The target was a CBS domain-containing protein from a Spirochaetaceae bacterium.

Target sequence: METTIRDVIRTTGRTIVHSVTPDSTVMQALNLMAEHNIGAVLVMESSGALAGVFSERDFARAAARGGGVAGETPVRDLMTAELYTVRPEQTVQECMLFVTERRVRHLPVTDDEGRLVGLVSIGDLVKAAIAEKEYLIAEKQALISRLQDYISGTIV

Starting binder sequence: HSFFKKFDPEFKKVFLRVLISMFKRLDDDKEDAIIFASLISKNASDGDGDDSDDDFDAAIAINNDIVDDIKIIKKLLKRLLKLLSQ

In silico complex, binder last:
């Protein structure tokens, strides 16, 4: 497959990555997710350094453990701090294998200078892979149909 | 029981909203994970042998993680809905 992560970011329309700081509250982060209909936000230091990812999953798993989760809890206490990043020029297939190997569900995307340019989910990768296969199938079917019409017009 | 006594009413509303959002996303994620596992398995069978089993096992592990998340969300949603019905 030749679809790249840059293509995925462009297709999903997620050119703006929503973020909070490590000191932001769980309430603030969850409201930001709801406002933009997203399941995760990046956690960025004021310096611009990527500190982690905070997701609805992080929140729910913490709540299920019965611990002291409150709206005022800082996101740094619940966020995923161990991150694995990918590059915009990597292919969907390369990233799917990477997701499998690292067992992660979100991939921050950084450029050559280490700048954050996007966030891609396993669902985004799957949708891109399916779309490419569906396009190829439709293209082949259209070609076959044209050839069949030509044969039918010749053989009358 | 004590799980919800620390939540103020506004946080309970946010909590309910998040659980519903997650449940909708996880249902889609479950379907995507099944397709993902199939895509990984098919690609691995086309390649040179030995790596395919490891990739397939990892894809199954991701799907199992999603199933576990759904179970957690169902438990939390049932507890919260019971409290809200009182």
């Amino acid at each position: 497959m030749e679809t790249t992560i840059r293509d995925v970011i462009r297709t999903t329309g997620r050119t703006i990555v929503h973020s909070v700081t490590p000191d932001s509250t769980v309430m603030q982060a969850l409201n930001l997710m709801a406002e933009h209909n997203i399941g995760a936000v990046l956690v960025m230091e004021s310096s611009g350094a990527l500190a982690g990812v905070f997701s609805e999953r992080d929140f729910a798993r913490a709540a299920a453990r019965g611990g002291g989760v409150a709206g005022e809890t800082p996101v740094r206490d619940l966020m995923t701090a161990e991150l694995y990043t990918v590059r915009p020029e990597q292919t969907v297939q390369e990233c799917m294998l990477f997701v499998t190997e690292r067992r992660v569900r979100h991939l921050p995307v950084t450029d050559d200078e280490g700048r954050l340019v996007g966030l891609v989910s396993i669902g985004d990768l799957v949708k891109a892979a399916i779309a490419e296969k569906e396009y190829l199938i439709a293209e082949k079917q259209a070609l076959i149909s044209r050839l069949q019409d030509y044969i039918s017009g010749t053989i009358v | 029981h004590s799980f919800f006594k620390k939540f103020d009413p506004e946080f309970k509303k946010v909590f309910l909203r998040v659980l519903i959002s997650m449940f909708k996303r996880l249902d889609d994620d479950k379907e995507d994970a099944i397709i993902f596992a199939s895509l990984i398995s098919k690609n691995a069978s086309d390649g040179d042998g030995d790596d395919s089993d490891d990739d397939f096992d990892a894809a199954i592990a991701i799907n199992n993680d999603i199933v576990d998340d759904i179970k957690i969300i169902k438990k939390l949603l049932k507890r919260l809905l019971k409290l809200l019905s009182q």

All structures and binding effects described here were predicted, not measured.

The first mutant, M22H/I35A/D69E, was predicted to bind more weakly than the starting binder. Neither could be placed reliably on the target, so contacts offered no explanation. The starting binder remained the current lead.

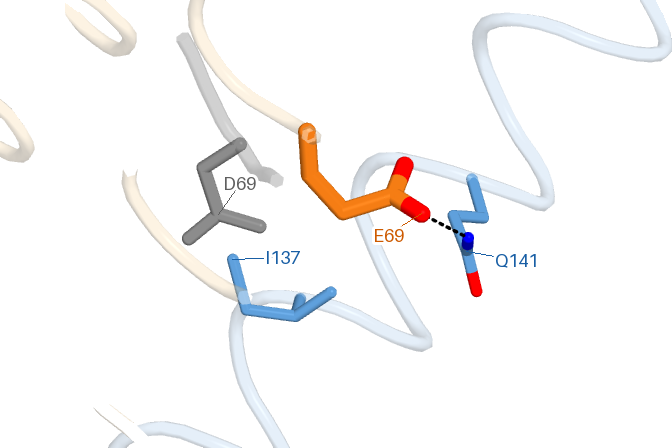
D69E with target I137 and Q141, the old binder overlaid on the new pose (old side chain gray, new one orange, target residues blue). In every panel, a dashed line is a polar contact in that particular model; the text counts only contacts that most of the models share.

With F7W/I72Y, predicted affinity rose. The binder now settled into a defined position: its loop residue W7 lay against target A63 and V69 and hydrogen-bonded to the V69 backbone, while Y72, in its second helix, met target A64. Tryptophan has a ring NH donor that phenylalanine lacks, which may have helped, but neither replacement was tested alone. Both were kept.

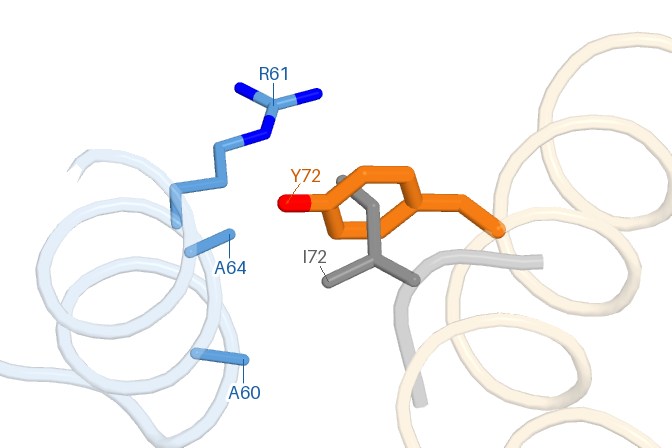
I72Y with target A60, R61 and A64.

A58V was predicted to be advantageous and joined the current lead. In the second helix, alanine had only grazed target M96, L97 and T100, whereas valine packed against M96 and L97. Better coverage of this hydrophobic patch apparently outweighed the loss of a salt bridge between binder D69 and target R61.

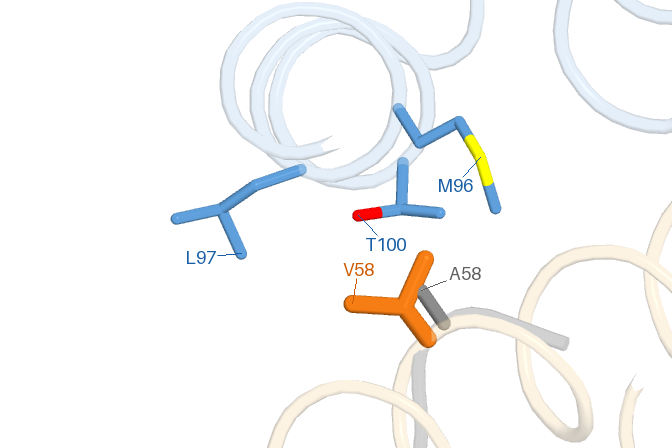
A58V with target M96, L97 and T100.

The M22K/F36Y mutant was predicted to bind more tightly, and both first-helix replacements were carried forward. Binder M22 had rested on target E56, R57 and A60; lysine formed a salt bridge with E56, although it sat near the like charge of R57. Binder Y36 kept phenylalanine's contacts with target M96, A129, I130 and K133 and added a hydrogen bond to Q93. Either new polar interaction could have accounted for the gain.

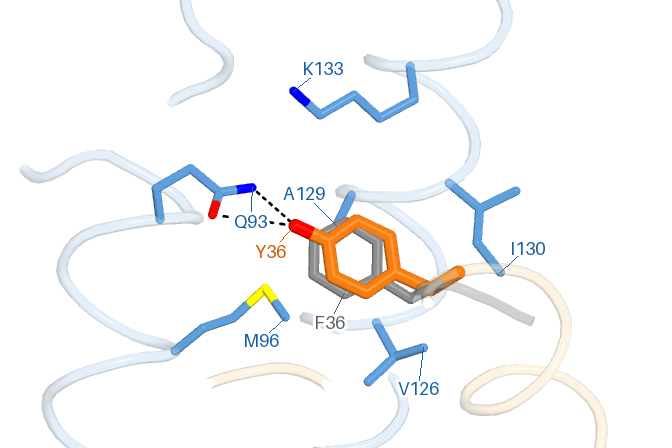
F36Y with target Q93, M96, A129, I130 and K133.

Predicted affinity fell sharply with F3L/L19I/I40V/V58E, which was discarded. Binder E58 still reached target M96 but lost L97, and probably paid a price for bringing a charge onto a nonpolar patch. Binder L3 gave up packing on target G66 and G68, and the shorter V40 scarcely reached target K133. Binder position 19 remained marginal. The damage could not be assigned to one replacement.

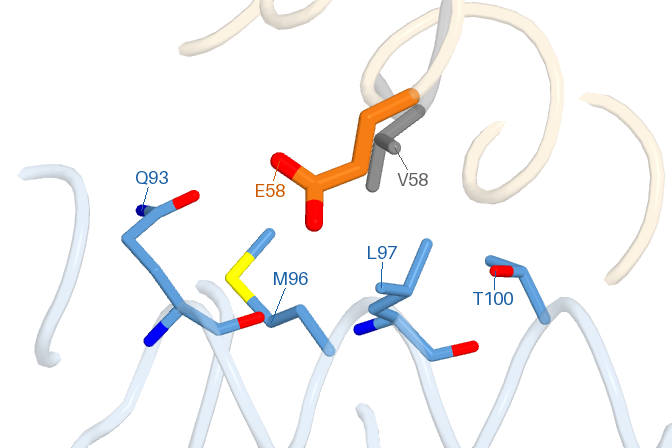
V58E with target Q93, M96, L97 and T100.

On its own, Y36I was predicted to be severely damaging and was rejected. Tyrosine had bonded to target Q93 while lying among M96, A129, I130 and K133; with isoleucine, no dependable binding arrangement remained. A shorter, branched side chain without a hydroxyl presumably could neither fill the site nor reach its polar partner.

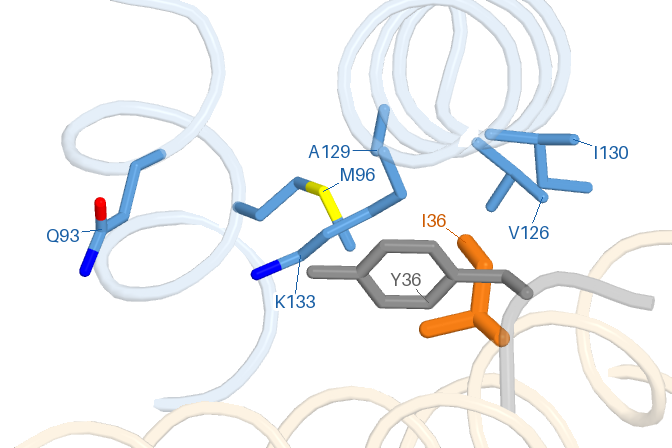
Y36I with target Q93, M96, A129, I130 and K133.

L19M/D32A/Y36H lowered predicted affinity, leaving the current lead unchanged. In the first helix, A32 lost aspartate's salt bridge to target K127. Binder H36 retained target M96, A129 and I130 but not Q93 or K133, and binder I40 also lost K133. These losses seemed to outweigh gains that included binder M19 packing on target E56 and A60, and a salt bridge from binder R25 to target E56.

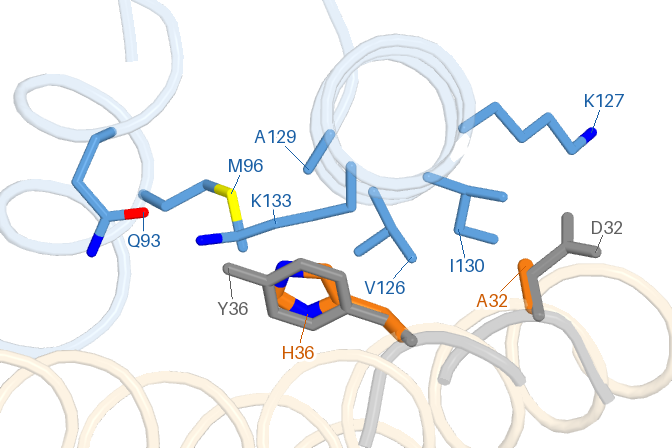
Y36H and D32A with target Q93, M96, K127, I130 and K133.

The V14E/R25I/D69E mutant was predicted to bind far more weakly and was dropped. In the current lead, binder V14 touched target M27, L30 and N31, binder R25 hydrogen-bonded to a target loop, and binder D69 paired with target R57 and R105. The mutant's placement was uncertain, so a charge beside hydrophobic M27 and L30 was only one possible cause.

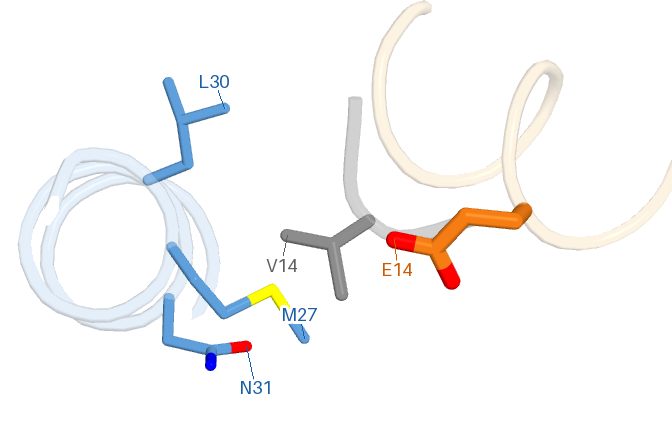
V14E with target M27, L30 and N31, the mutant overlaid on the earlier design's pose.

R25S alone caused a steep fall in predicted affinity and was not kept. From the first helix, arginine had hydrogen-bonded to target N37 and the I38 backbone while leaning on I38. Serine was probably too short to reach this loop, though the modelled complex was too uncertain to confirm that.

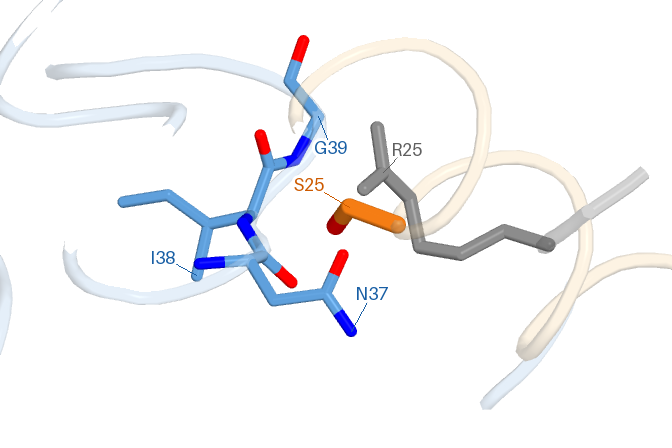
R25S with target N37, I38 and G39, the mutant overlaid on the earlier design's pose.

K22Y was predicted to be tolerated, with affinity about unchanged. Tyrosine surrendered the salt bridge to target E56, but removed the like charge near R57 and spread across E56, R57 and A60. These effects may have cancelled, along with shifts in packing elsewhere on the binder. The current lead kept K22.

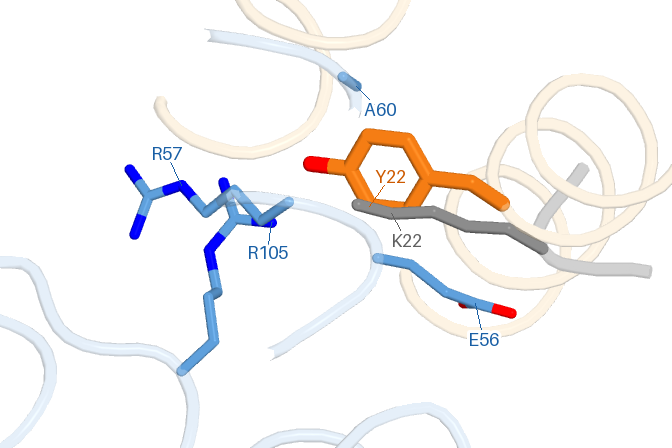
K22Y with target E56, R57, A60 and R105.

For F15N/V18Q/K22W/I40Y, predicted affinity dropped greatly, and the mutant was set aside. Binder F15 had packed on target L30, E56 and F59, and binder V18 on target L30, A34 and E56. Polar amides plausibly suited this largely hydrophobic surface poorly, although the bulky rings at binder positions 22 and 40 could also have interfered. No trustworthy pose emerged to distinguish these possibilities.

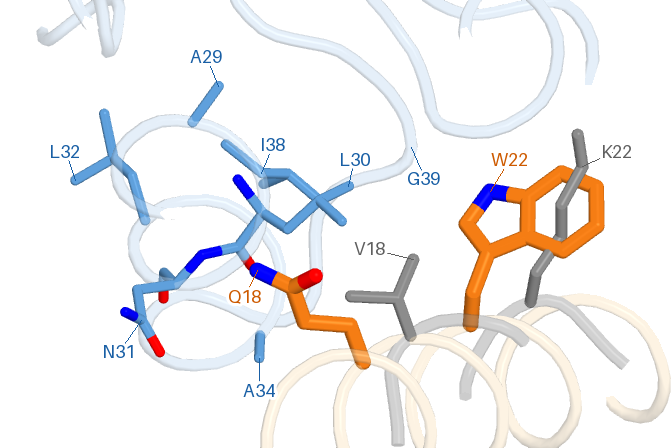
K22W and V18Q with target L30, N31, A34 and I38, the mutant overlaid on the earlier design's pose.

K22N/D65E was predicted to be strongly damaging, so the current lead stood. Binder N22 touched target E56 without lysine's salt bridge or the broad coverage seen with tyrosine. In the second helix, E65 kept the salt bridges to target R103 and R105 but no longer packed on R105, and binder I62 lost target M96. These modest changes did not fully explain so large a fall.

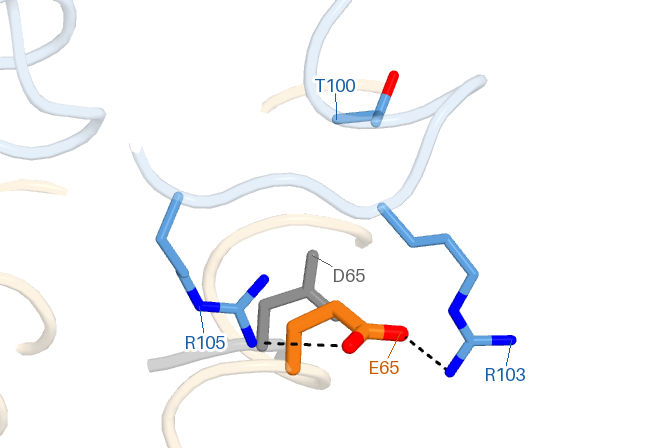
D65E with target T100, R103 and R105.

V18I/K22Y/D29N/D65G raised predicted affinity and became the current lead. Binder I18 kept target L30 and E56 and exchanged A34 for F59, while binder Y22 again covered target E56, R57 and A60. Binder N29 stayed peripheral, and G65 gave up the salt bridges to target R103 and R105, which were evidently dispensable here. Since K22Y alone had been neutral, the gain likely involved the other replacements, perhaps the larger hydrophobic side chain of I18.

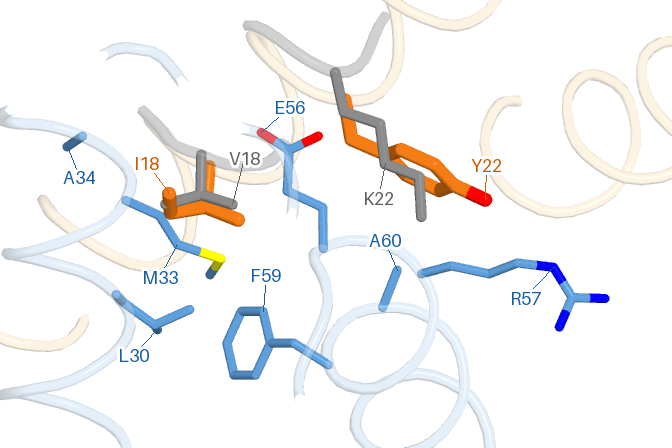
V18I and K22Y with target L30, A34, E56, R57, F59 and A60.

Predicted affinity held roughly steady with F3Y, which was not adopted. In the binder's loop, phenylalanine had lain on target G66, whereas tyrosine only brushed G67. This suggested that the exact contact there mattered little.

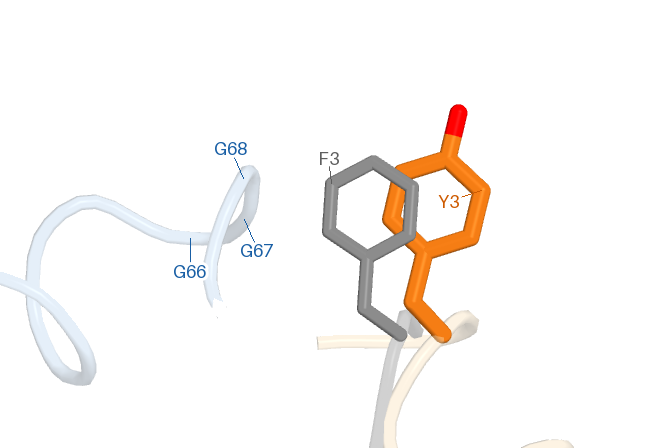
F3Y with target G66, G67 and G68.

The N43H/D46M/D55Q mutant was predicted to bind more tightly and was retained. Near the end of the first helix, N43 had hardly reached target K133; histidine hydrogen-bonded to it and packed against K133, L136 and I137. Binder M46 traded a salt bridge with target K140 for packing on I137 and K140. In the second helix, Q55 turned aspartate's glancing contacts into packing on target Q93 and a hydrogen bond to K133. Fuller coverage of this target helix probably helped, though the individual contributions were unresolved.

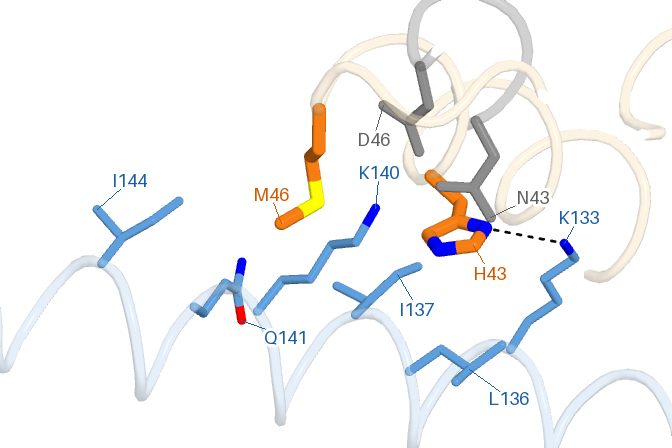
N43H and D46M with target K133, L136, I137 and K140.

That mutant was the best design overall, predicted to bind far more tightly than the start and with a confidently modelled interface. It carried F7W/V18I/M22Y/D29N/F36Y/N43H/D46M/D55Q/A58V/D65G/I72Y.

Final binder sequence: HSFFKKWDPEFKKVFLRILISYFKRLDDNKEDAIIYASLISKHASMGDGDDSDDQFDVAIAINNGIVDDIKYIKKLLKRLLKLLSQ

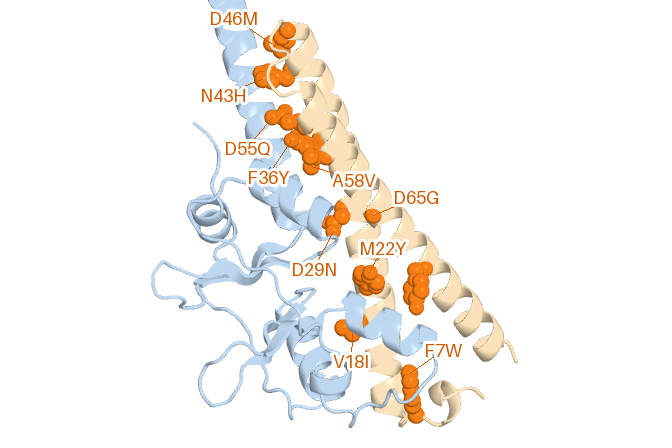
The whole final complex, with the target pale blue, the binder pale orange and side chains that differ from the start as orange spheres.

The predictions favored a hydrophobic binder face, formed by F11, V14, F15 and I18, against target M27, L30 and F59, with binder W7 bonding to the target V69 backbone and binder Y72 on target A64. Single replacements gave the clearest preferences: a long hydrogen-bond donor at binder R25 beside target I38, an aromatic ring with a hydroxyl at binder Y36 reaching target Q93, and a nonpolar side chain larger than alanine at binder V58 on target M96 and L97. Binder position 22 accepted either lysine's charge pairing or tyrosine's broad packing at target E56.

With less certainty, because they changed in groups, the predictions favored binder H43 and Q55 bonding to target K133, binder M46 on target I137, and an acidic binder D32 opposite target K127. They argued against shortening binder R25 or Y36 and, more tentatively, against charged or polar side chains at binder positions 14, 15, 18 and 58.